Q: The target is a bacterial type II toxin-antitoxin system MqsA family antitoxin, possibly a single domain of it.

Target sequence: MECVICKHGTTRSDFVTVTLERDNFIVILKQVPADICQNCGEYYLSESVTAEVLQKAEDAVNKGAEVEIIRYVA

Starting nanobody, numbered sequentially along the chain: QVQLAESGGGLVQPGGSLRLSCSASGGTDGIQMMGWYRQAPGKQRELVASIGMGEGGLTNYADSVKGRFTISRDNVEKRVYLEMNNLKPEDTAVYYCNAFRLNKEYWGQGTQVTVSS

Co-folded model of the target and the binder:
């Protein structure tokens, strides 16, 4: 798959750590499925994975903790 | 840098309707998801609705707005709309447009929605 960011590389499937910052809250999601560009090293998530990441981040913010580390679940 | 511009907020009576619009600019290639969050005074920002910006166009809604709010998109112009019907005083909040692009979230400045008699 051609990288949509640099337009010079191909992507490969792997797992990444996604860090989201919301006001006074940091959510770290580990083992998130992603496509990683072999040229520039940027990664991006599929539409369904993105929706799930953002939902998990929303759930974490609602707990009121300042930092939460979550495994995505393969 | 993705920039988001919201419009359509305002004051409305209970049971009324509003339609919010958000447009994205500034490097919109690679936007994966757009949506709406809201924050009432003294409360945390919460997801209202989101829509995928890929081929699928997957939607997600908070339970509190299902059946009343509809999110839609113009994927060519990178715009999203939130049609809000049967509005309640509990919907009073600042509504923020959100975009997720390449592992980063981007936020608009917010538009006030007030539902009051």
């Amino acid at each position: 798959m051609e990288c949509v960011i640099c337009k010079h590389g191909t992507t490969r499937s792997d797992f990444v750590t996604v860090t989201l910052e919301r006001d006074n809250f940091i959510v770290i999601l580990k083992q998130v499925p992603a496509d990683i560009c072999q040229n520039c090293g940027e990664y991006y998530l599929s539409e369904s994975v993105t929706a799930e990441v953002l939902q998990k981040a929303e759930d974490a913010v609602n707990k009121g903790a300042e930092v939460e580390i979550i495994r995505y679940v393969a | 840098q993705v920039q988001l511009a919201e419009s359509g907020g305002g004051l409305v009576q209970p049971g009324g309707s509003l339609r919010l619009s958000c447009s994205a600019s500034g490097g919109t290639d690679g936007i994966q998801m757009m949506g709406w969050y809201r924050q009432a005074p003294g409360k945390q920002r919460e997801l209202v609705a989101s829509i995928g910006m890929g081929e699928g166009g997957l939607t997600n809604y908070a339970d509190s707005v299902k059946g009343r709010f509809t999110i839609s998109r113009d994927n060519v112009e990178k715009r999203v709309y939130l049609e809000m019907n049967n509005l309640k005083p509990e919907d009073t909040a600042v509504y923020y447009c959100n975009a997720f692009r390449l592992n980063k979230e981007y936020w608009g400045q917010g538009t006030q929605v007030t539902v009051s008699s």

A: All structures and binding effects discussed here come from computation rather than laboratory measurement.

Q: The binder's Gln32, in CDR1, hydrogen-bonds to the backbone of target Leu45 and rests against Thr50. Is Gln32→Ser predicted to impair binding?

A: No, predicted binding improves, and Ser32 is kept. It hydrogen-bonds directly to Thr50, while the binder's framework gains contacts with target Asp23 and Phe25. The shorter side chain may let the binder settle more comfortably, though a few CDR3 contacts go.

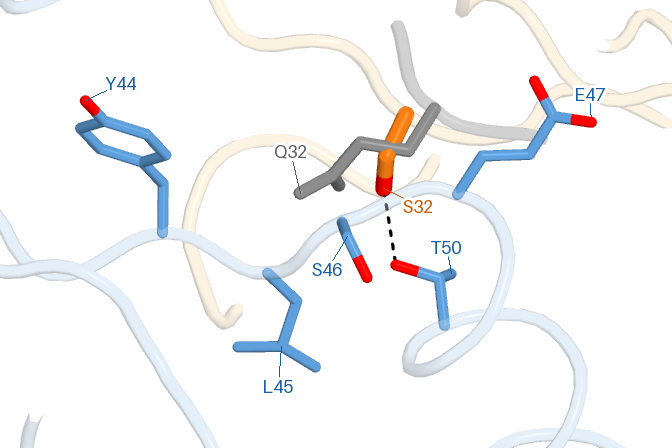
Gln32→Ser near target Leu45 and Thr50, with the old side chain gray, the new one orange and target residues blue. Dashes in these pictures mark polar contacts in a single prediction; the text follows the consensus of the predictions, so the two can differ.

Q: Gly54, in CDR2, makes a backbone hydrogen bond to target Glu47. After Gly54→Gln, is the binder expected to bind more or less avidly?

A: Less avidly, it seems, so Gly54 stays. Glutamine adds packing and another hydrogen bond at Glu47, but framework bonds to target Arg22 and Asp23 disappear. In this setting, the local gain may not cover the distant losses.

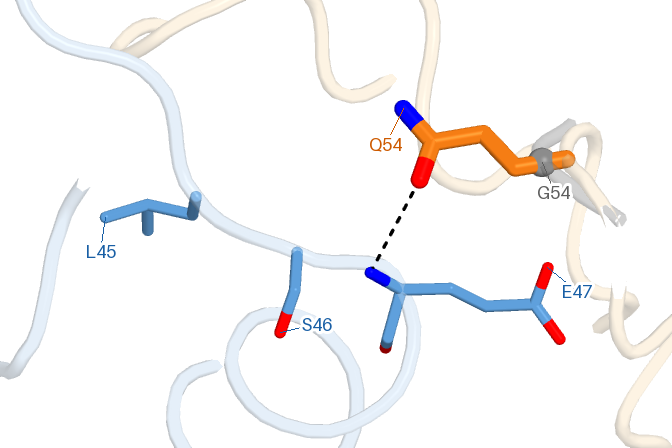
Gly54→Gln beside target Leu45, Ser46 and Glu47.

Q: Gly30 grazes target Val4 and Ile5, Ser32 bonds to Thr50, and Phe100, in CDR3, lies against Val18, Leu45 and Thr50. Is Gly30→Ser/Ser32→Gly/Phe100→Tyr predicted to bind more tightly than the best design so far?

A: No, less tightly. Ser30 hardly reaches the target, Gly32 loses the Thr50 bond, and Tyr100 trades Val18 and Leu45 for Leu20 and Leu54. Losing serine's hydroxyl at 32 could matter, but the mutations can't be separated.

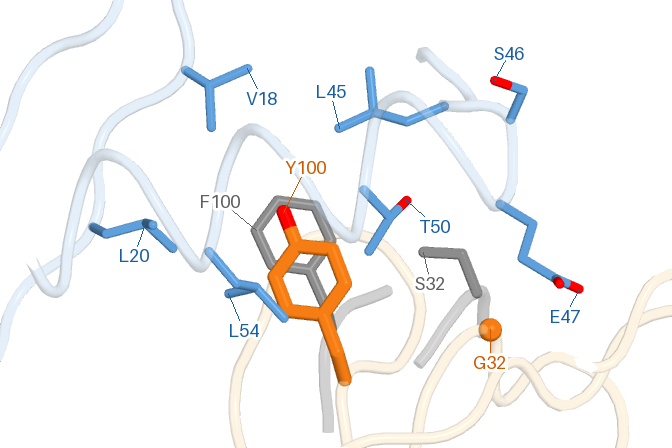
Phe100→Tyr and Ser32→Gly with target Val18, Leu20, Leu45, Thr50 and Leu54.

Q: Gly54 and Leu58 make backbone bonds to target Glu47, while Asn103 touches Val16 and bonds to Tyr43's backbone. Is Gly54→Gln/Leu58→Ile/Asn103→Ile a predicted upgrade or downgrade?

A: An upgrade, and all three carry forward. Gln54 bonds to the backbone of target Leu45 and Glu47, Ile58 packs against Glu47 and Ser48, and Ile103 meets Tyr43 and Leu45, a hydrophobic surface that plausibly suits it. Since Gln54 alone fared worse, its companions apparently either supply the gain or help it fit.

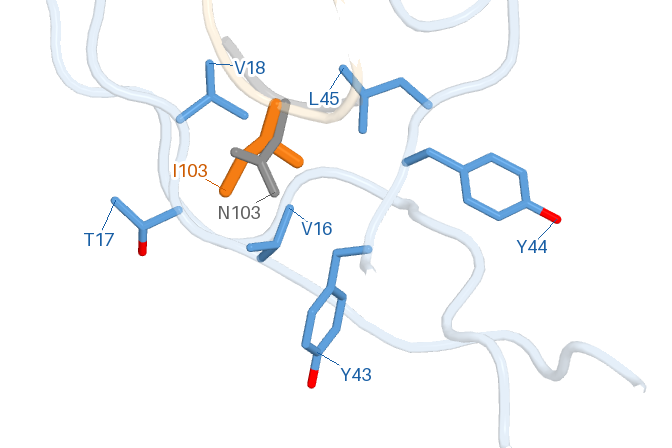
Asn103→Ile near target Val16, Tyr43 and Leu45.

Q: Ser32 contacts target Glu47 and Thr50, Gly57 bonds to Glu47 through its backbone, and Leu102 touches Ile5 and Tyr44 and pairs backbones with Leu45. Does Ser32→Pro/Gly57→Glu/Leu102→Glu impair modelled binding?

A: Yes, it is impaired. Glu57 keeps its backbone bond, but Pro32 cannot hydrogen-bond to Thr50, and Glu102 sits beside the target's Glu42. Repulsion between those acids probably contributes.

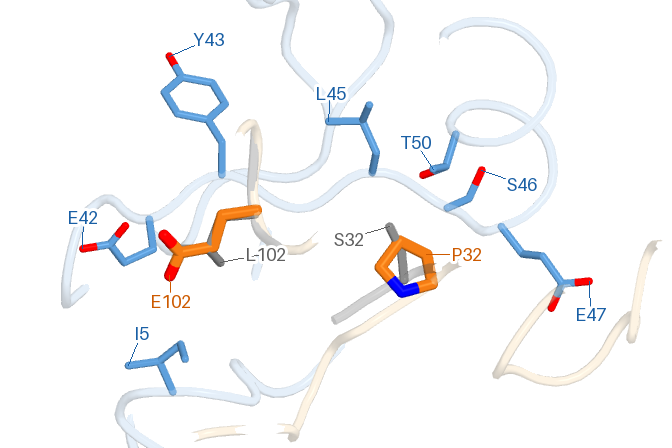
Leu102→Glu and Ser32→Pro with target Ile5, Glu42, Glu47 and Thr50.

Q: Gly52, in CDR2, only brushes target Glu47. With Gly52→Asp, is predicted binding more or less avid?

A: Far less avid, it seems. No reliable bound arrangement emerges. The position may have no room for a side chain, and an acid near Glu47 could add to the trouble.

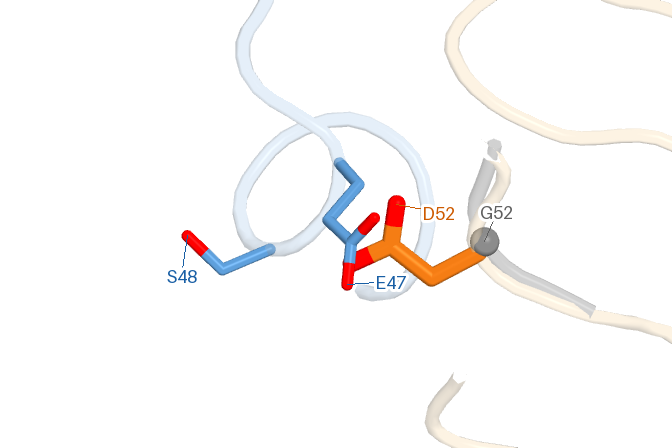
Gly52→Asp, laid onto the earlier design's pose, beside target Glu47 and Ser48.

Q: Gly56 has a backbone bond to target Glu47, and Leu102 still contacts Ile5, Tyr44 and Leu45. Is Gly56→Glu/Leu102→Lys expected to bind more tightly than the best design so far?

A: Yes, more tightly, and both mutations stay. Lys102 packs against Ile5 and forms a salt bridge with Glu42, while Glu56 loses the backbone bond and brings a like charge near Glu47. The salt bridge is the likelier benefit, although neither mutation appears alone.

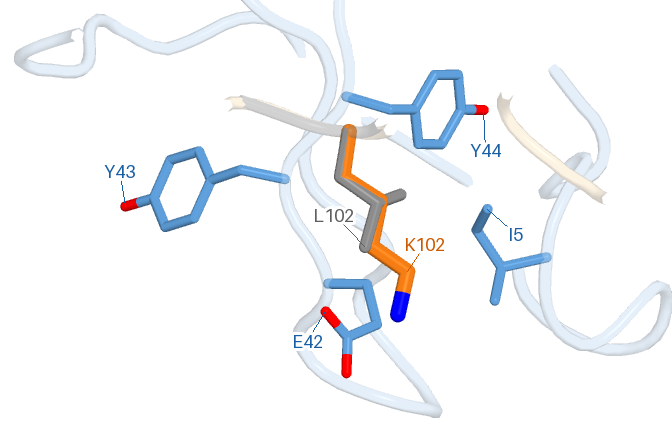
Leu102→Lys near target Ile5 and Glu42.

Q: Gln54 bonds to the backbone of target Leu45 and Glu47, Glu55 skims Glu47, and Gly57's backbone bonds to it. Do the predictions make Gln54→Leu/Glu55→Ile/Gly57→Ser an upgrade or a downgrade?

A: A downgrade. Ile55 and Ser57 contact the target much as their predecessors do, but Leu54 lacks the amide for glutamine's side-chain bonds. That may be the cost, along with the lost salt bridge between binder Asp29 and target Lys7.

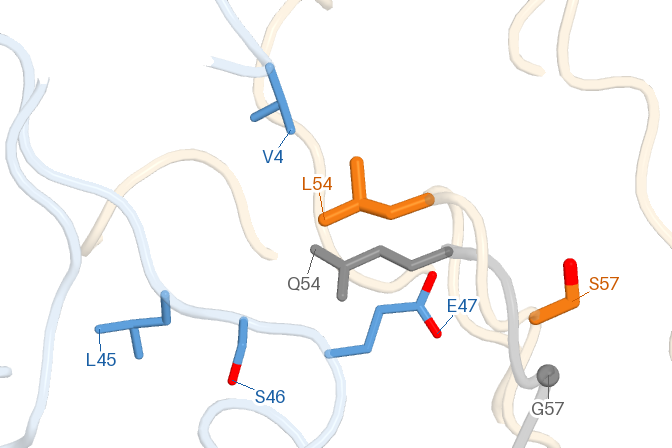
Gln54→Leu and Gly57→Ser beside target Leu45, Ser46 and Glu47.

Q: Ser32 bonds to target Thr50, Gln54 grips the Leu45–Glu47 stretch, and Glu56 lies near Glu47. Is Ser32→Gln/Gln54→Gly/Glu56→Gly, which restores three starting residues, predicted to impair binding?

A: Yes, severely. Gly56 regains its backbone bond, but Gln32 swaps the Thr50 bond for one to Leu45's backbone, and Gly54 retains only a backbone bond to Glu47. Relieving the repulsion at 56 apparently cannot offset those changes.

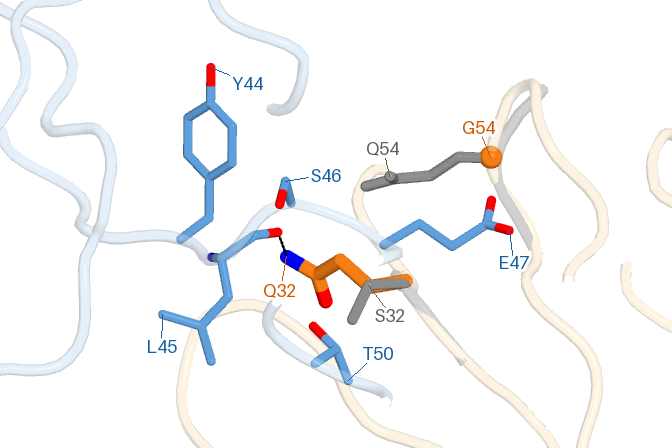
Ser32→Gln and Gln54→Gly near target Leu45, Glu47 and Thr50.

Q: Arg101, in CDR3, has no lasting contact with the target. After Arg101→Val, does the modelled binder bind more or less avidly?

A: Much less avidly, it seems. Valine makes no steady contact either, yet binder Asp29 loses target Lys7, and Ser32 and Met33 lose their bond and packing, respectively, with Thr50. Arg101 may support the loops indirectly; its own contacts offer no explanation.

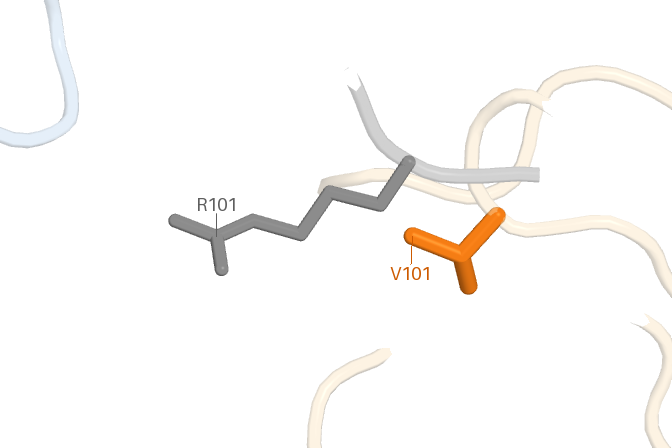
Arg101→Val, with no target residue close enough to draw.

Q: Ile31, in CDR1, also lacks a steady target contact. Is the Ile31→Leu variant predicted to bind more tightly than the best design so far?

A: No, far less tightly. Leu31 stays off the target, but the binder shifts and loses those same links to Lys7 and Thr50. Isoleucine's branching close to the backbone may hold CDR1 in shape in a way leucine cannot.

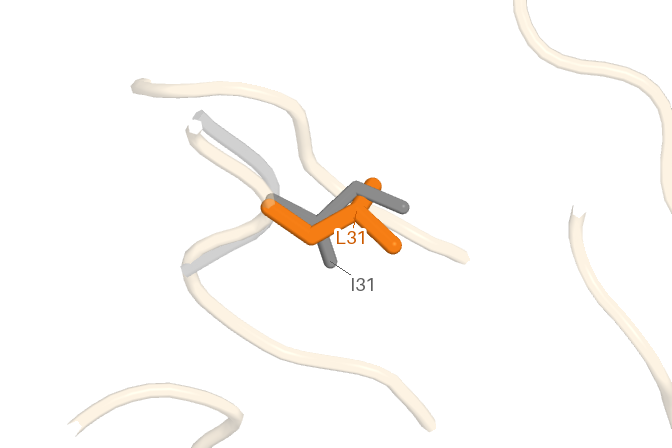
Ile31→Leu, with the old binder laid onto the new pose and no target residue near enough to draw.

Q: Back at Gly52, with its faint touch on target Glu47, is Gly52→Ile an upgrade or a downgrade for predicted binding?

A: A large downgrade, with no trustworthy placement of the binder. Both an acidic and a hydrophobic replacement fare badly, which points toward crowding or a backbone shape that needs glycine, rather than charge alone.

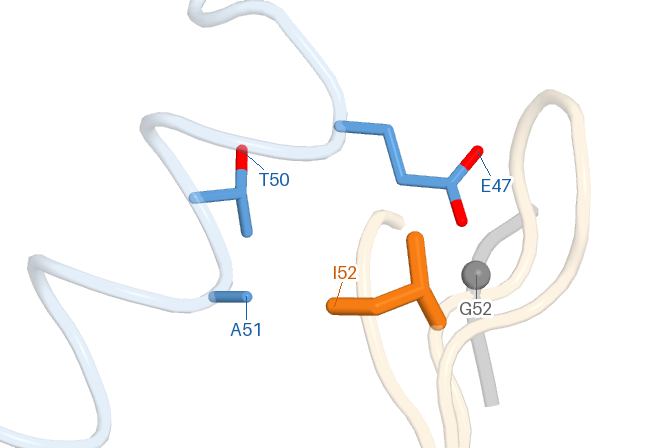
Gly52→Ile near target Glu47, Thr50 and Ala51.

Q: Ile31 sits off the interface, and Glu55 just reaches target Glu47. Is Ile31→Leu/Glu55→Ala expected to impair binding?

A: Yes, greatly, and the complex is too uncertain to read contacts from. Leu31 is already very damaging alone, so this shows only that Ala55 doesn't rescue it.

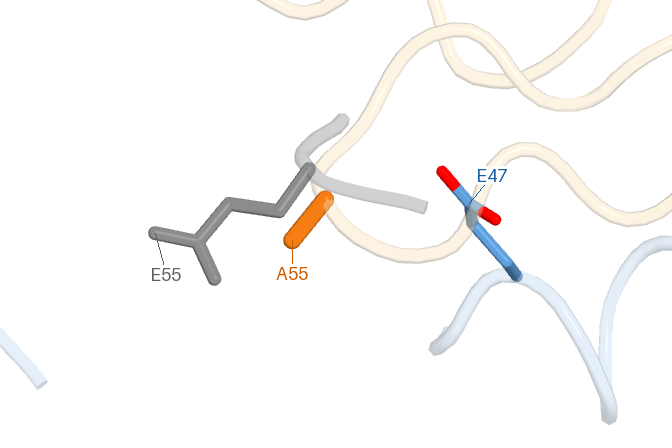
Glu55→Ala beside target Glu47.

Q: Ser32 holds target Thr50, and Gln54 holds Leu45 through Glu47. After Ser32→Gln/Gln54→Gly, leaving Glu56 in place, is predicted binding more or less avid?

A: Far less avid, it seems. Gln32 again bonds to Leu45's backbone instead of Thr50, and Gly54 scarcely meets Glu47. The pair is costly with either glycine or glutamate at 56, suggesting that these polar contacts matter, though their shares are unresolved.

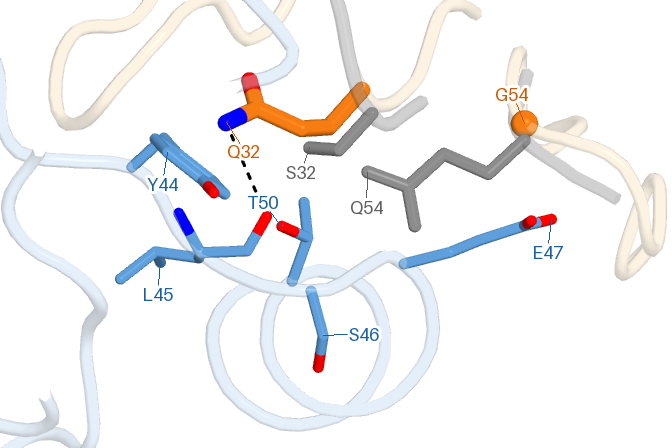
Ser32→Gln and Gln54→Gly with target Leu45, Ser46, Glu47 and Thr50.

Q: Ser32 bonds to target Thr50, Glu55 grazes Glu47, and Gly57 bonds to Glu47 through its backbone. Does Ser32→Gly/Glu55→Asp/Gly57→Asp bind more tightly than the best design so far, as modelled?

A: No, much less tightly, and no dependable pose is found. Removing serine's hydroxyl and adding another acid near Glu47 are both plausible causes, but there are no contacts to check them against.

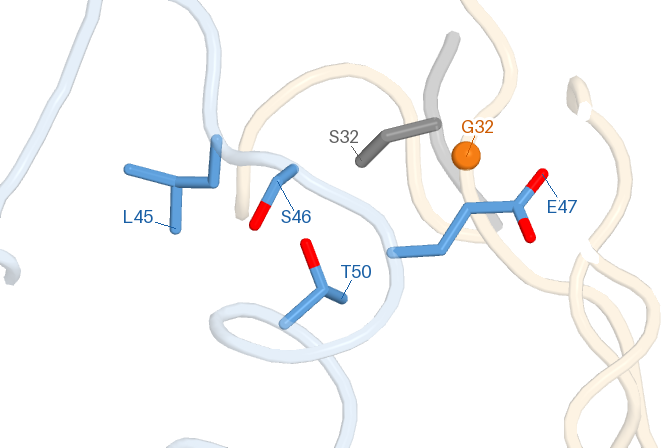
Ser32→Gly near target Glu47 and Thr50.

Q: Gly30 brushes target Val4 and Ile5, Met53 brushes Glu47, and Ile103 rests on Val16 and Tyr43. Is Gly30→Glu/Met53→Arg/Ile103→Tyr a predicted upgrade or downgrade?

A: A steep downgrade, again without a credible bound arrangement. Two new charges and a bulky ring could disturb the loops or their fit, but no single mutation can be blamed.

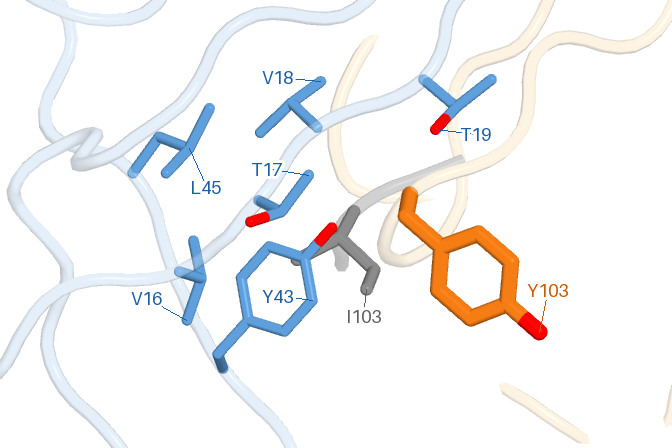
Ile103→Tyr near target Val16, Val18, Tyr43 and Leu45.

Q: Gly57's backbone bonds to target Glu47, Phe100 covers Val18, Leu45 and Thr50, and Ile103 touches Val16 and Tyr43. Does Gly57→Lys/Phe100→Gln/Ile103→Leu impair predicted binding?

A: Yes, heavily. Lys57 keeps the backbone bond without gaining a salt bridge. Gln100 leaves Val18 and Leu45, Leu103 moves onto them and Val53, and binder Lys102 stops packing against target Ile5 and Glu42. Replacing an aromatic ring with a polar amide on a hydrophobic patch is a likely contributor.

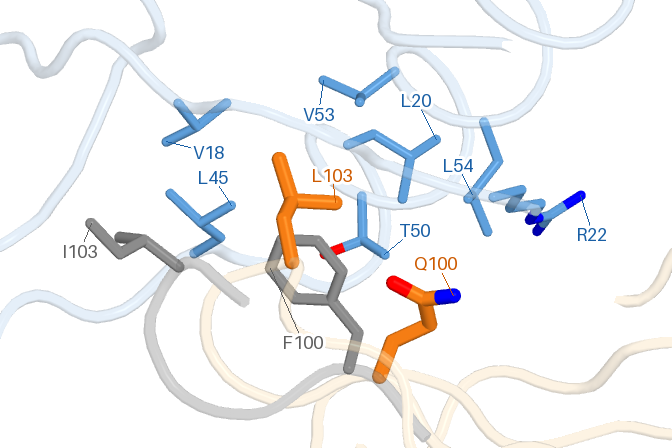
Ile103→Leu and Phe100→Gln with target Val18, Leu45, Thr50, Val53 and Leu54.

Q: Which design is best overall?

A: The one carrying Gln32→Ser/Gly54→Gln/Gly56→Glu/Leu58→Ile/Leu102→Lys/Asn103→Ile. It is predicted to bind far better than the starting nanobody, with moderate confidence in the modelled interface.

Final sequence: QVQLAESGGGLVQPGGSLRLSCSASGGTDGISMMGWYRQAPGKQRELVASIGMQEEGITNYADSVKGRFTISRDNVEKRVYLEMNNLKPEDTAVYYCNAFRKIKEYWGQGTQVTVSS

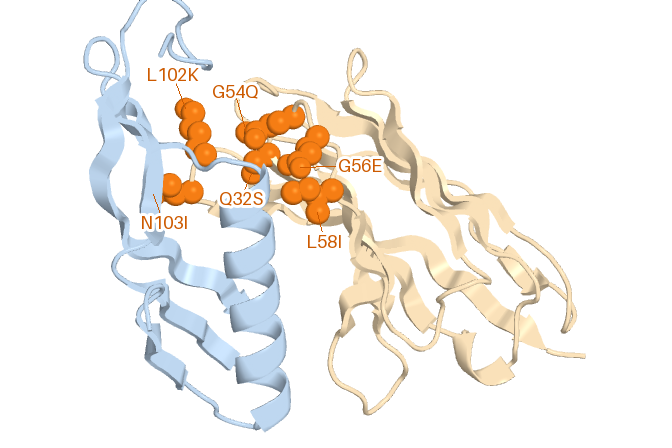
The whole final complex, with the target pale blue, the binder pale orange and side chains that differ from the start as orange spheres.

Q: What does this target want from a binder?

A: Around the target's Leu45–Thr50 stretch, the predictions favor well-placed hydrogen bonds: a small hydroxyl at binder position 32 for Thr50, backbone bonds from 57 and 58 to Glu47, and an amide at 54, though Gln54 appears in an improved design only alongside Ile58 and Ile103. They also favor hydrophobic cover, with Phe100 over target Val18 and Leu45 and Ile103 on Val16 and Tyr43. Position 102 appears to prefer a positive charge facing target Glu42.

Other modelled contacts go untested by mutation: binder Met33 on target Thr50, Ala51 and Leu54, Asp29 paired with Lys7, and Tyr37, Glu105 and Trp107 around Arg22.

The predictions argue against adding a side chain at binder Gly52 and, less directly, against an acid at 102 or a polar residue at 100. They also favor keeping Ile31 and Arg101, which make no steady target contact yet seem to hold the binding loops in position.